Client: The target is an HTH luxR-type domain-containing protein from Enterobacterales.

Target sequence: MTRVLIDDENTFYRDGLWHFIKQHFALNALGPVELLESSEDNLNSSDIIVKVFQNGAASVCHYELLHRKSNSLLIGVCTGEWKTSLARLPDCLKGVLFIKRNESLKSLSKKIILAWKNSFAGNEKVRHCHECQALYFSPQEEKVVRYICSGFSVARIAWILSLNIKTISSHKRSVMHKFNLNSDAELLALMKSYEDRLTYSSGRKRFFYMSPSARELNIRHRIVERLIHTVAI

Starting minibinder: KTLAEAVERLYQMMQLVARVFSNKLNEIKEMLKKDGSPESQAKARSMLRKVAKIKKLVAEDLKEWIENIAERFA

The two are predicted to dock like this:
């Protein structure tokens, strides 16, 4: 019995992928398959694990995946453009097969069969966080990112922090390059999902992250504008 | 922890507010040291009135923010 877990909020894609896997295993005489509900215990007992990866998430620590079965196949569904800079994956993602949501069934079939057979053919590496390749914000980058996620422009951040605008731009550029991000919206999404994992000292699970309320953000921006008017007097 | 983060953001804003108003008042002081003319004094009084008005509005905004924190984390 091959146990499959598909952790994807897009129920239409999840159901379609499940049907594809079930049909594919039957057609190739790979044995019976069972779909498990998404949970930590089921994750650790699964033979095939499918998870969704937003832009930037492939560089983040996914410590819950360290405890998956050593011969399990991890499939990552990319929701953005495919990134070619995946050579330095965190140890928790070692052996991951990345696929696109729009990938053809023919291509998907070939990739999954090959990856599944290779999962059983080789010795699985012990996965651990020692000297992990996961990426983190520096303290300077974290400060800048938090202001960006609060809706402040680079110019406003430089003014607030009394720093050169080129310095703020450099930190932002470093973050965008490091995590392969193309917009502030992608950075905000990454922060909402993985804030506790993006600072090395945090370690907290993302389920308890709470962003500032819309009301707090409105008040903060109003105060900043009044301060700018004060400077202009 | 989440409350602590909200209080920290408020604290950082209050420090920025204090710095901006202090710097503006120092600017007015330096202007008057360089030129004590009646025209300079009138300008300084006009600037002080504008600063006082904005300071009152900022104080109201900070109060609203404190109340929002208290309501959210009750």
């Amino acid at each position: 019995m091959t146990r499959v877990l598909i952790d994807d909020e897009n129920t239409f894609y999840r159901d379609g992928l499940w049907h594809f896997i079930k049909q594919h295993f039957a057609l190739n005489a790979l044995g019976p398959v069972e779909l498990l509900e998404s949970s930590e215990d089921n994750l650790n007992s699964s033979d095939i694990i499918v998870k969704v990866f937003q832009n930037g998430a492939a560089s983040v620590c996914h410590y819950e995946l360290l405890h998956r079965k050593s011969n399990s196949l991890l499939i990552g569904v990319c929701t953005g453009e495919w990134k070619t800079s995946l050579a330095r994956l965190p140890d928790c993602l070692k052996g991951v097969l990345f696929i696109k949501r729009n990938e053809s069934l023919k291509s998907l079939s070939k990739k999954i069969i090959l990856a599944w057979k290779n999962s059983f053919a080789g010795n699985e590496k012990v996965r651990h966080c020692h000297e992990c390749q996961a990426l983190y914000f520096s303290p300077q980058e974290e400060k800048v990112v938090r202001y960006i996620c609060s809706g402040f422009s680079v110019a406003r951040i430089a003014w607030i922090l009394s720093l050169n605008i080129k310095t703020i731009s450099s930190h932002k550029r470093s973050v965008m390059h490091k995590f392969n991000l193309n917009s502030d919206a992608e950075l905000l999404a990454l922060m909402k999902s993985y804030e506790d994992r993006l600072t090395y000292s945090s370690g907290r699970k993302r389920f308890f992250y709470m962003s500032p309320s819309a009301r707090e953000l409105n008040i903060r921006h109003r105060i900043v504008e009044r301060l700018i008017h004060t400077v202009a007097i | 922890k989440t409350l602590a983060e909200a209080v920290e953001r408020l604290y950082q804003m209050m420090q920025l507010v204090a710095r901006v108003f202090s710097n503006k008042l120092n600017e007015i002081k330096e202007m008057l040291k360089k030129d004590g003319s009646p025209e300079s004094q009138a300008k300084a009084r006009s600037m002080l009135r504008k600063v006082a008005k904005i300071k009152k509005l900022v104080a109201e905004d900070l109060k609203e923010w404190i109340e929002n924190i208290a309501e959210r984390f009750a």

Consultant: Every structure and binding outcome here is a computed prediction, and none has been measured.

Client: What does Q12E do in round one? Binder Q12, on helix 1, has no consistent partner.

Consultant: It ranks higher and becomes the incumbent. E12 only grazes target Y147, but an acid plausibly suits the nearby basic residues, target K143 and R146.

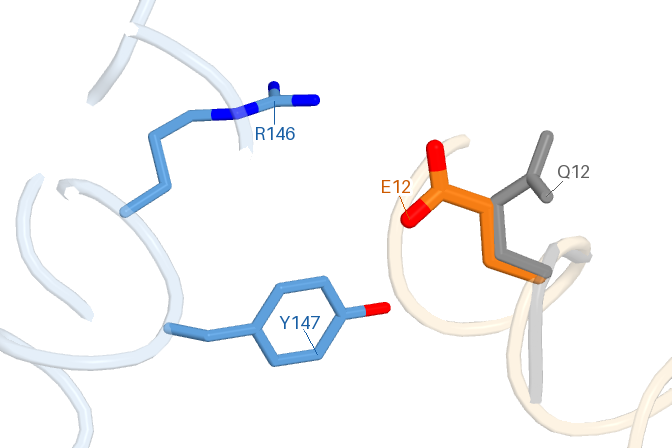
Q12E beside target R146 and Y147, with the old side chain gray, the new one orange and target residues blue. Throughout, dashed lines are the polar contacts of just the one model drawn; the description keeps to bonds found in a majority of the models.

Client: Next is R9N+I54R. Binder R9 pairs with target E216 near P212 and R220, while I54, on helix 2, rests against target R226, H229 and T230.

Consultant: The pair ranks far lower. N9 makes only glancing contacts, and R54 keeps just target H229. Positive charge near target R226 may be unwelcome, though either edit could be responsible.

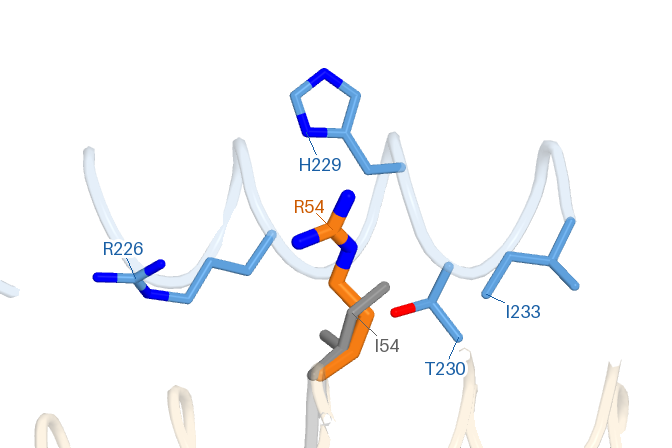
I54R with target R226, H229, T230 and I233.

Client: And V51L? This helix 2 valine just brushes target I233.

Consultant: The ranking is essentially unchanged, so the incumbent stays. Leucine only skims target T230 and I233, suggesting a peripheral position.

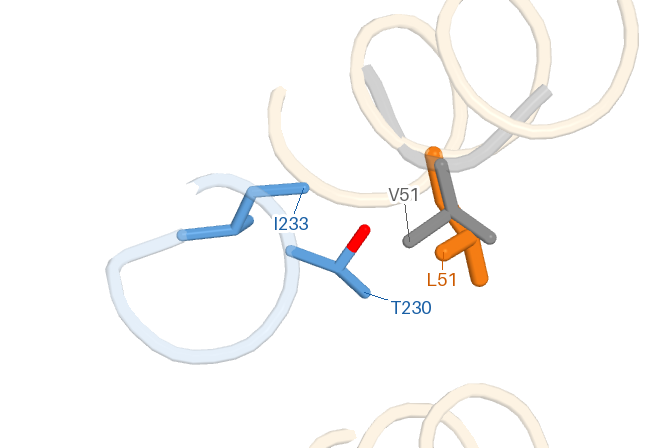
V51L near target T230 and I233.

Client: What about E64W? Binder E64, on helix 2, forms salt bridges with target R215 and R222 and touches I219.

Consultant: It underperforms in silico. Tryptophan lies against target R204 instead, which probably cannot repay two lost salt bridges.

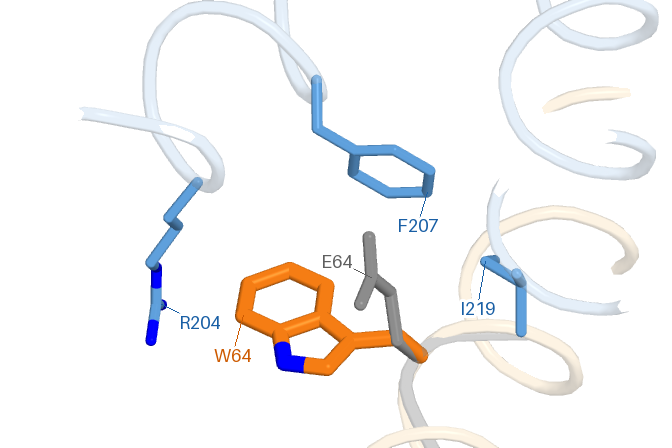
E64W with target R204, F207 and I219.

Client: Round five is D61R. Binder D61 pairs with target R222 and R226 and contacts I223.

Consultant: That ranks far lower. The binder adopts a different pose, with R61 lacking a stable partner. Repulsion from the two target arginines is the likely cause.

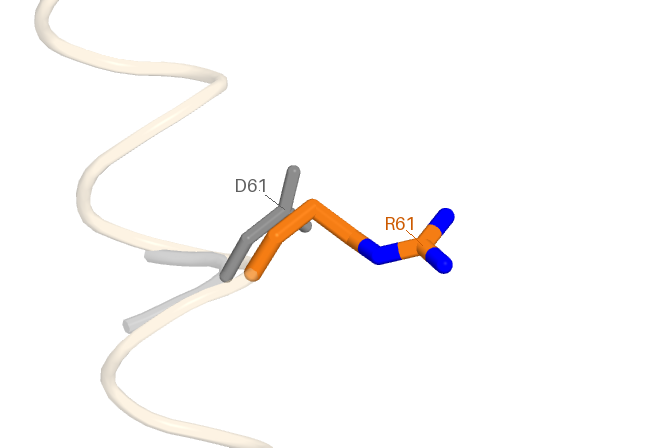
D61R, with no target residue close enough to draw.

Client: How does E12K+N68F fare? Binder E12 grazes target Y147, and N68, on helix 2, hydrogen-bonds to target R215.

Consultant: It underperforms badly in silico. K12 finds no lasting contact, while F68 lies against target P212, R215 and E216 but cannot make that hydrogen bond. Lysine may also be repelled by the basic patch, but the two effects cannot be separated.

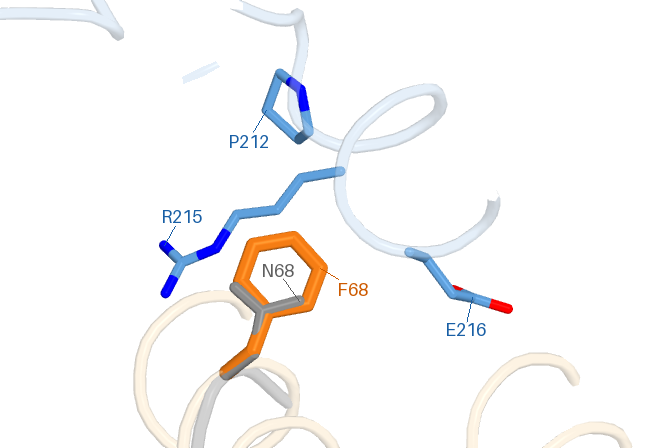
N68F with target P212, R215 and E216.

Client: Then V58Q, where the helix 2 valine leans on target R226?

Consultant: It ranks far lower, and no reliable binding arrangement emerges. There are no new contacts to interpret, but a longer, polar side chain may fit poorly here.

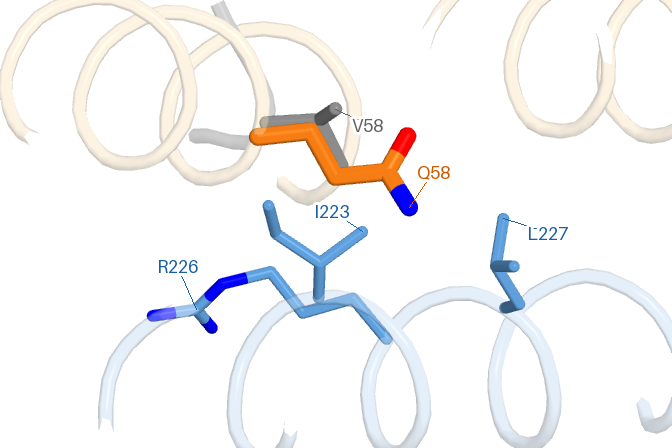
V58Q with target I223, R226 and L227.

Client: What happens with L16E? Binder L16, on helix 1, nestles against target I160 and L227.

Consultant: The design drops far below the incumbent. E16 hardly reaches target L227, and binder R19 loses hydrogen bonds to target I160 and S162. Burying a charge on this hydrophobic patch is probably costly.

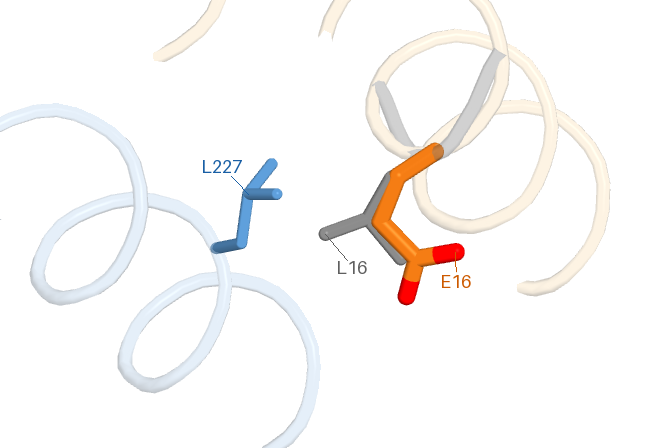
L16E beside target L227.

Client: Round nine is K1S, at the binder's N-terminus, where lysine touches target F208.

Consultant: It outperforms the incumbent in silico and replaces it. Serine sits against target M210, while binder N68 loses its hydrogen bond to target R215. These contacts do not clearly explain the gain.

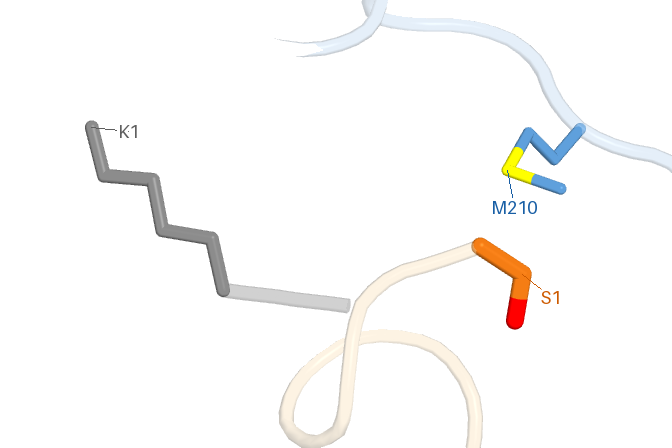
K1S beside target M210.

Client: What of F21N+K24A, on helix 1? F21 covers target L227 and T230. K24 lies along target T230, V231 and I233, hydrogen-bonding to the backbone of the latter two.

Consultant: Together they rank far lower, with no dependable pose. Losing both aromatic packing and hydrogen bonds could unseat the helix, though this round cannot divide the blame.

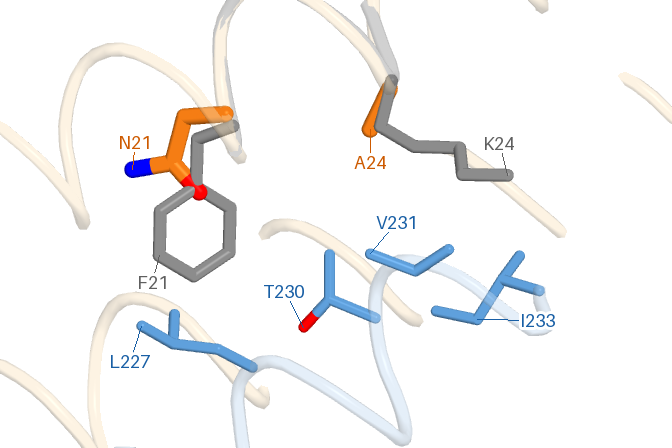
F21N+K24A with target L227, T230, V231 and I233.

Client: And R19Q? Binder R19 hydrogen-bonds to the backbone of target W159 and I160.

Consultant: It ranks lower. Q19 holds no regular contact, and binder E12 loses a salt bridge to target K143 and a hydrogen bond to Y147, both present in the incumbent. Glutamine is probably too short to replace arginine here.

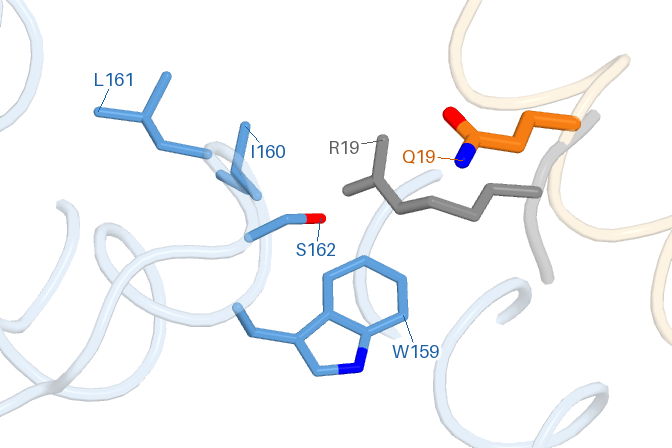
R19Q with target W159, I160, L161 and S162.

Client: Round twelve repeats L16E on the current incumbent, whose leucine contacts target W159, I160 and L227.

Consultant: Again it ranks far lower. Glutamate retains only a faint contact with target L227, and binder E12 and R19 lose polar contacts. The repeat supports a need for hydrophobic packing here.

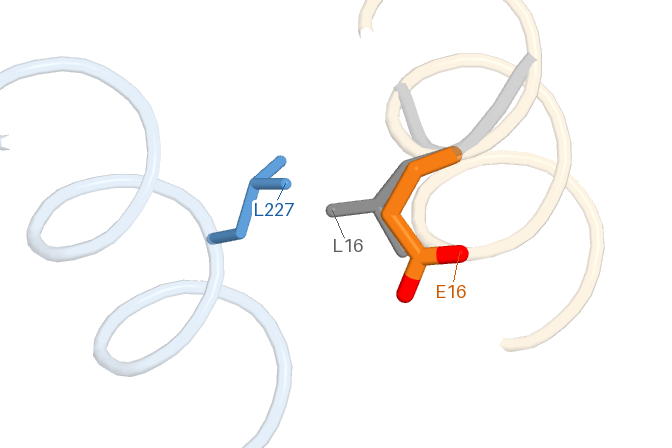
L16E near target L227.

Client: Next comes R9D+V17L. Binder R9 touches target P212 and pairs with E216, but sits near the like-charged R220. Binder V17 contacts target L227.

Consultant: This outperforms the incumbent in silico, and both edits carry forward. D9 forms salt bridges with target R146 and R220, L17 stays on target L227, and binder V20 gains target V231. Turning repulsion into attraction is a plausible reason, although neither edit is tested alone.

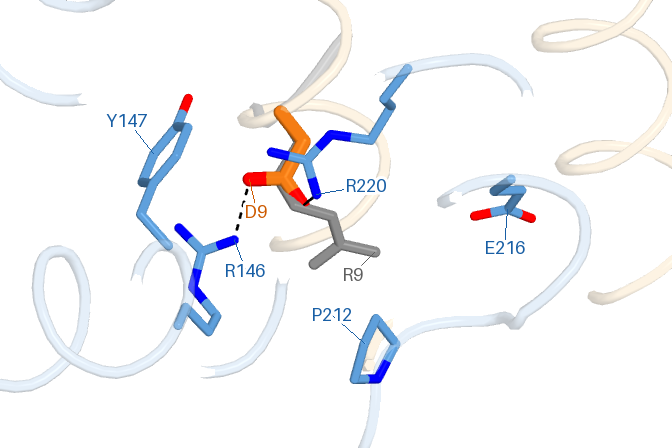
R9D with target R146, Y147, P212, E216 and R220.

Client: What about S1N+I54V? Binder S1 shares a backbone hydrogen bond with target S211, and I54 meets target R226, H229 and T230.

Consultant: It ranks about level, and the incumbent stands. N1 keeps the bond and touches target M210 and P212, while V54 retains only target R226. Both positions seem to tolerate modest changes, unless the effects cancel.

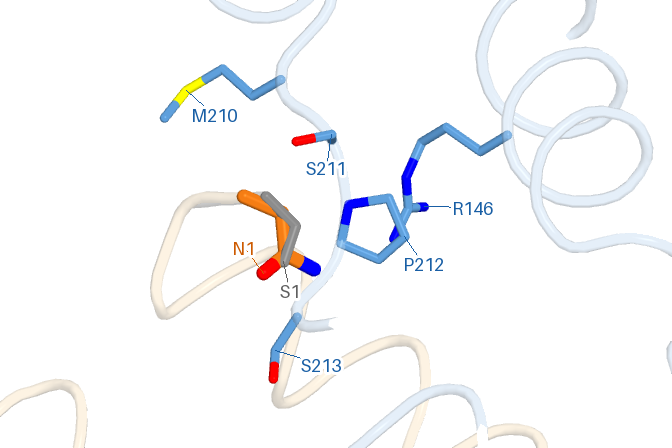
S1N with target R146, M210, S211, P212 and S213.

Client: And R72E, near the end of helix 2? The arginine touches target S213 and pairs with E216.

Consultant: It underperforms in silico. E72 now sits near the like-charged target E216, which probably outweighs a new salt bridge between binder E71 and target R215.

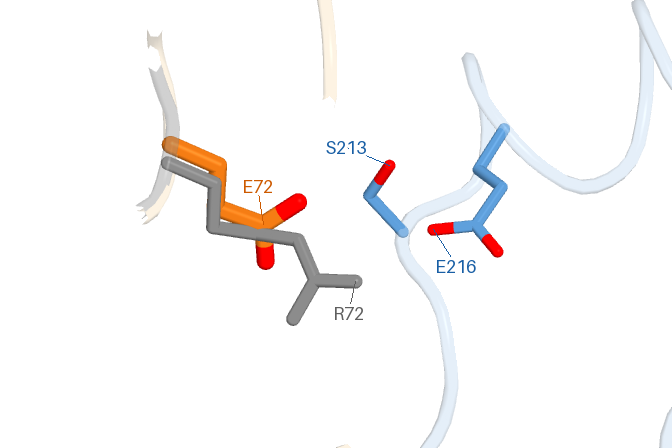
R72E with target S213 and E216.

Client: How about L17Y+E64V? Binder L17 rests on target L227, and E64 bridges target R215 and R222 while touching I219.

Consultant: The result ranks far lower. Y17 scarcely meets target L227, and V64 keeps only target I219. The lost salt bridges echo E64W, but tyrosine's bulk may contribute too.

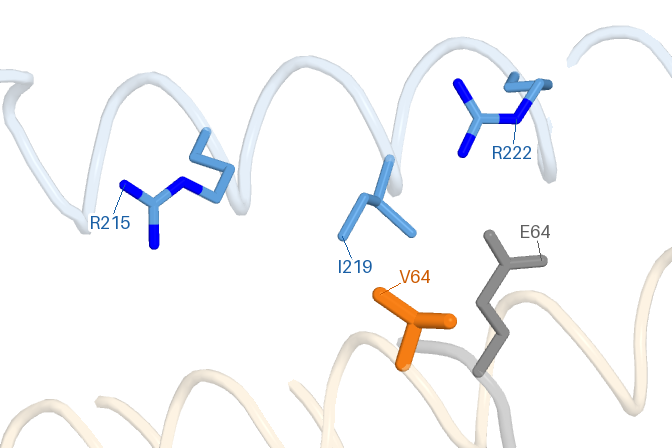
E64V with target R215, I219 and R222.

Client: What does K24A do alone? Binder K24 still lies along target T230, V231 and I233, with its two hydrogen bonds.

Consultant: It underperforms by a wide margin in silico. Alanine only brushes target T230, and the hydrogen bonds vanish. Lysine appears to anchor the target's C-terminus. Its loss alone could account for the low rank in round ten, leaving F21's importance unsettled.

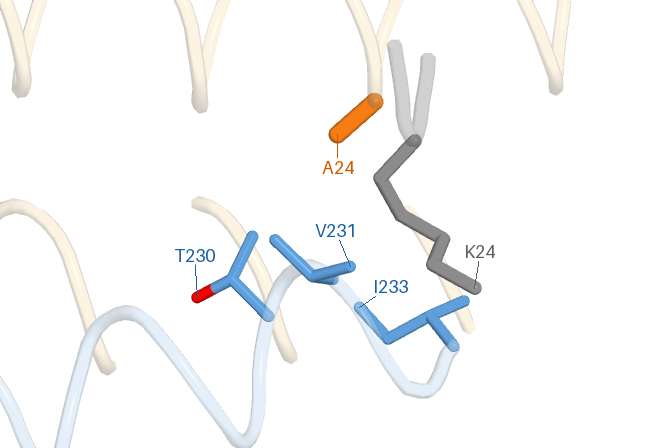
K24A with target T230, V231 and I233.

Client: Which design is best overall?

Consultant: The round thirteen design, carrying K1S+R9D+Q12E+V17L. It ranks far higher than the start, with a confidently predicted interface.

Final sequence: STLAEAVEDLYEMMQLLARVFSNKLNEIKEMLKKDGSPESQAKARSMLRKVAKIKKLVAEDLKEWIENIAERFA

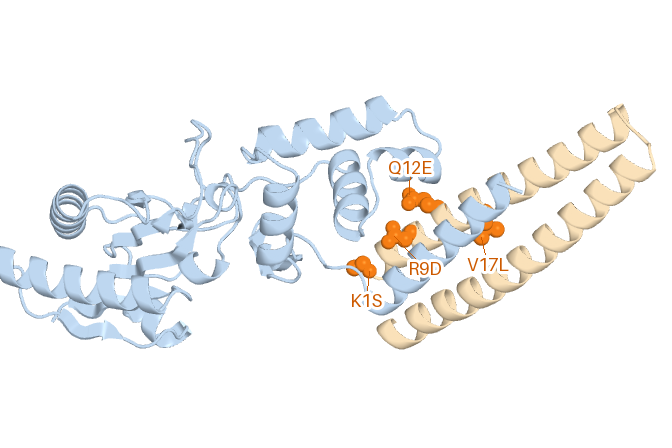
The final complex, target pale blue and binder pale orange, with side chains that differ from the start as orange spheres.

Client: So what does this target want from a binder?

Consultant: The predictions favor a hydrophobic core bordered by matched charges. Binder L16, L17, V20 and F21 cover the patch around target W159, I160, L227 and T230, while binder M13, L62 and W65 surround target I223. Leucine at 16 and a compact nonpolar residue at 58 are preferred, with the rest of this core less directly tested.

They also favor acids at binder 61 and 64, facing target R215, R222 and R226, and at 12, near target K143. An acid at 9, between target R146 and R220, probably helps too. Long basic side chains suit binder 19 and 24, which reach the target's backbone, and 72, opposite target E216. Binder 51 looks tolerant, and serine beats lysine at 1.

For predicted binding, avoid burying charge at 16, putting glutamine at 58, shortening R19 or K24, removing the acid at 64, or reversing the charge at 61 or 72.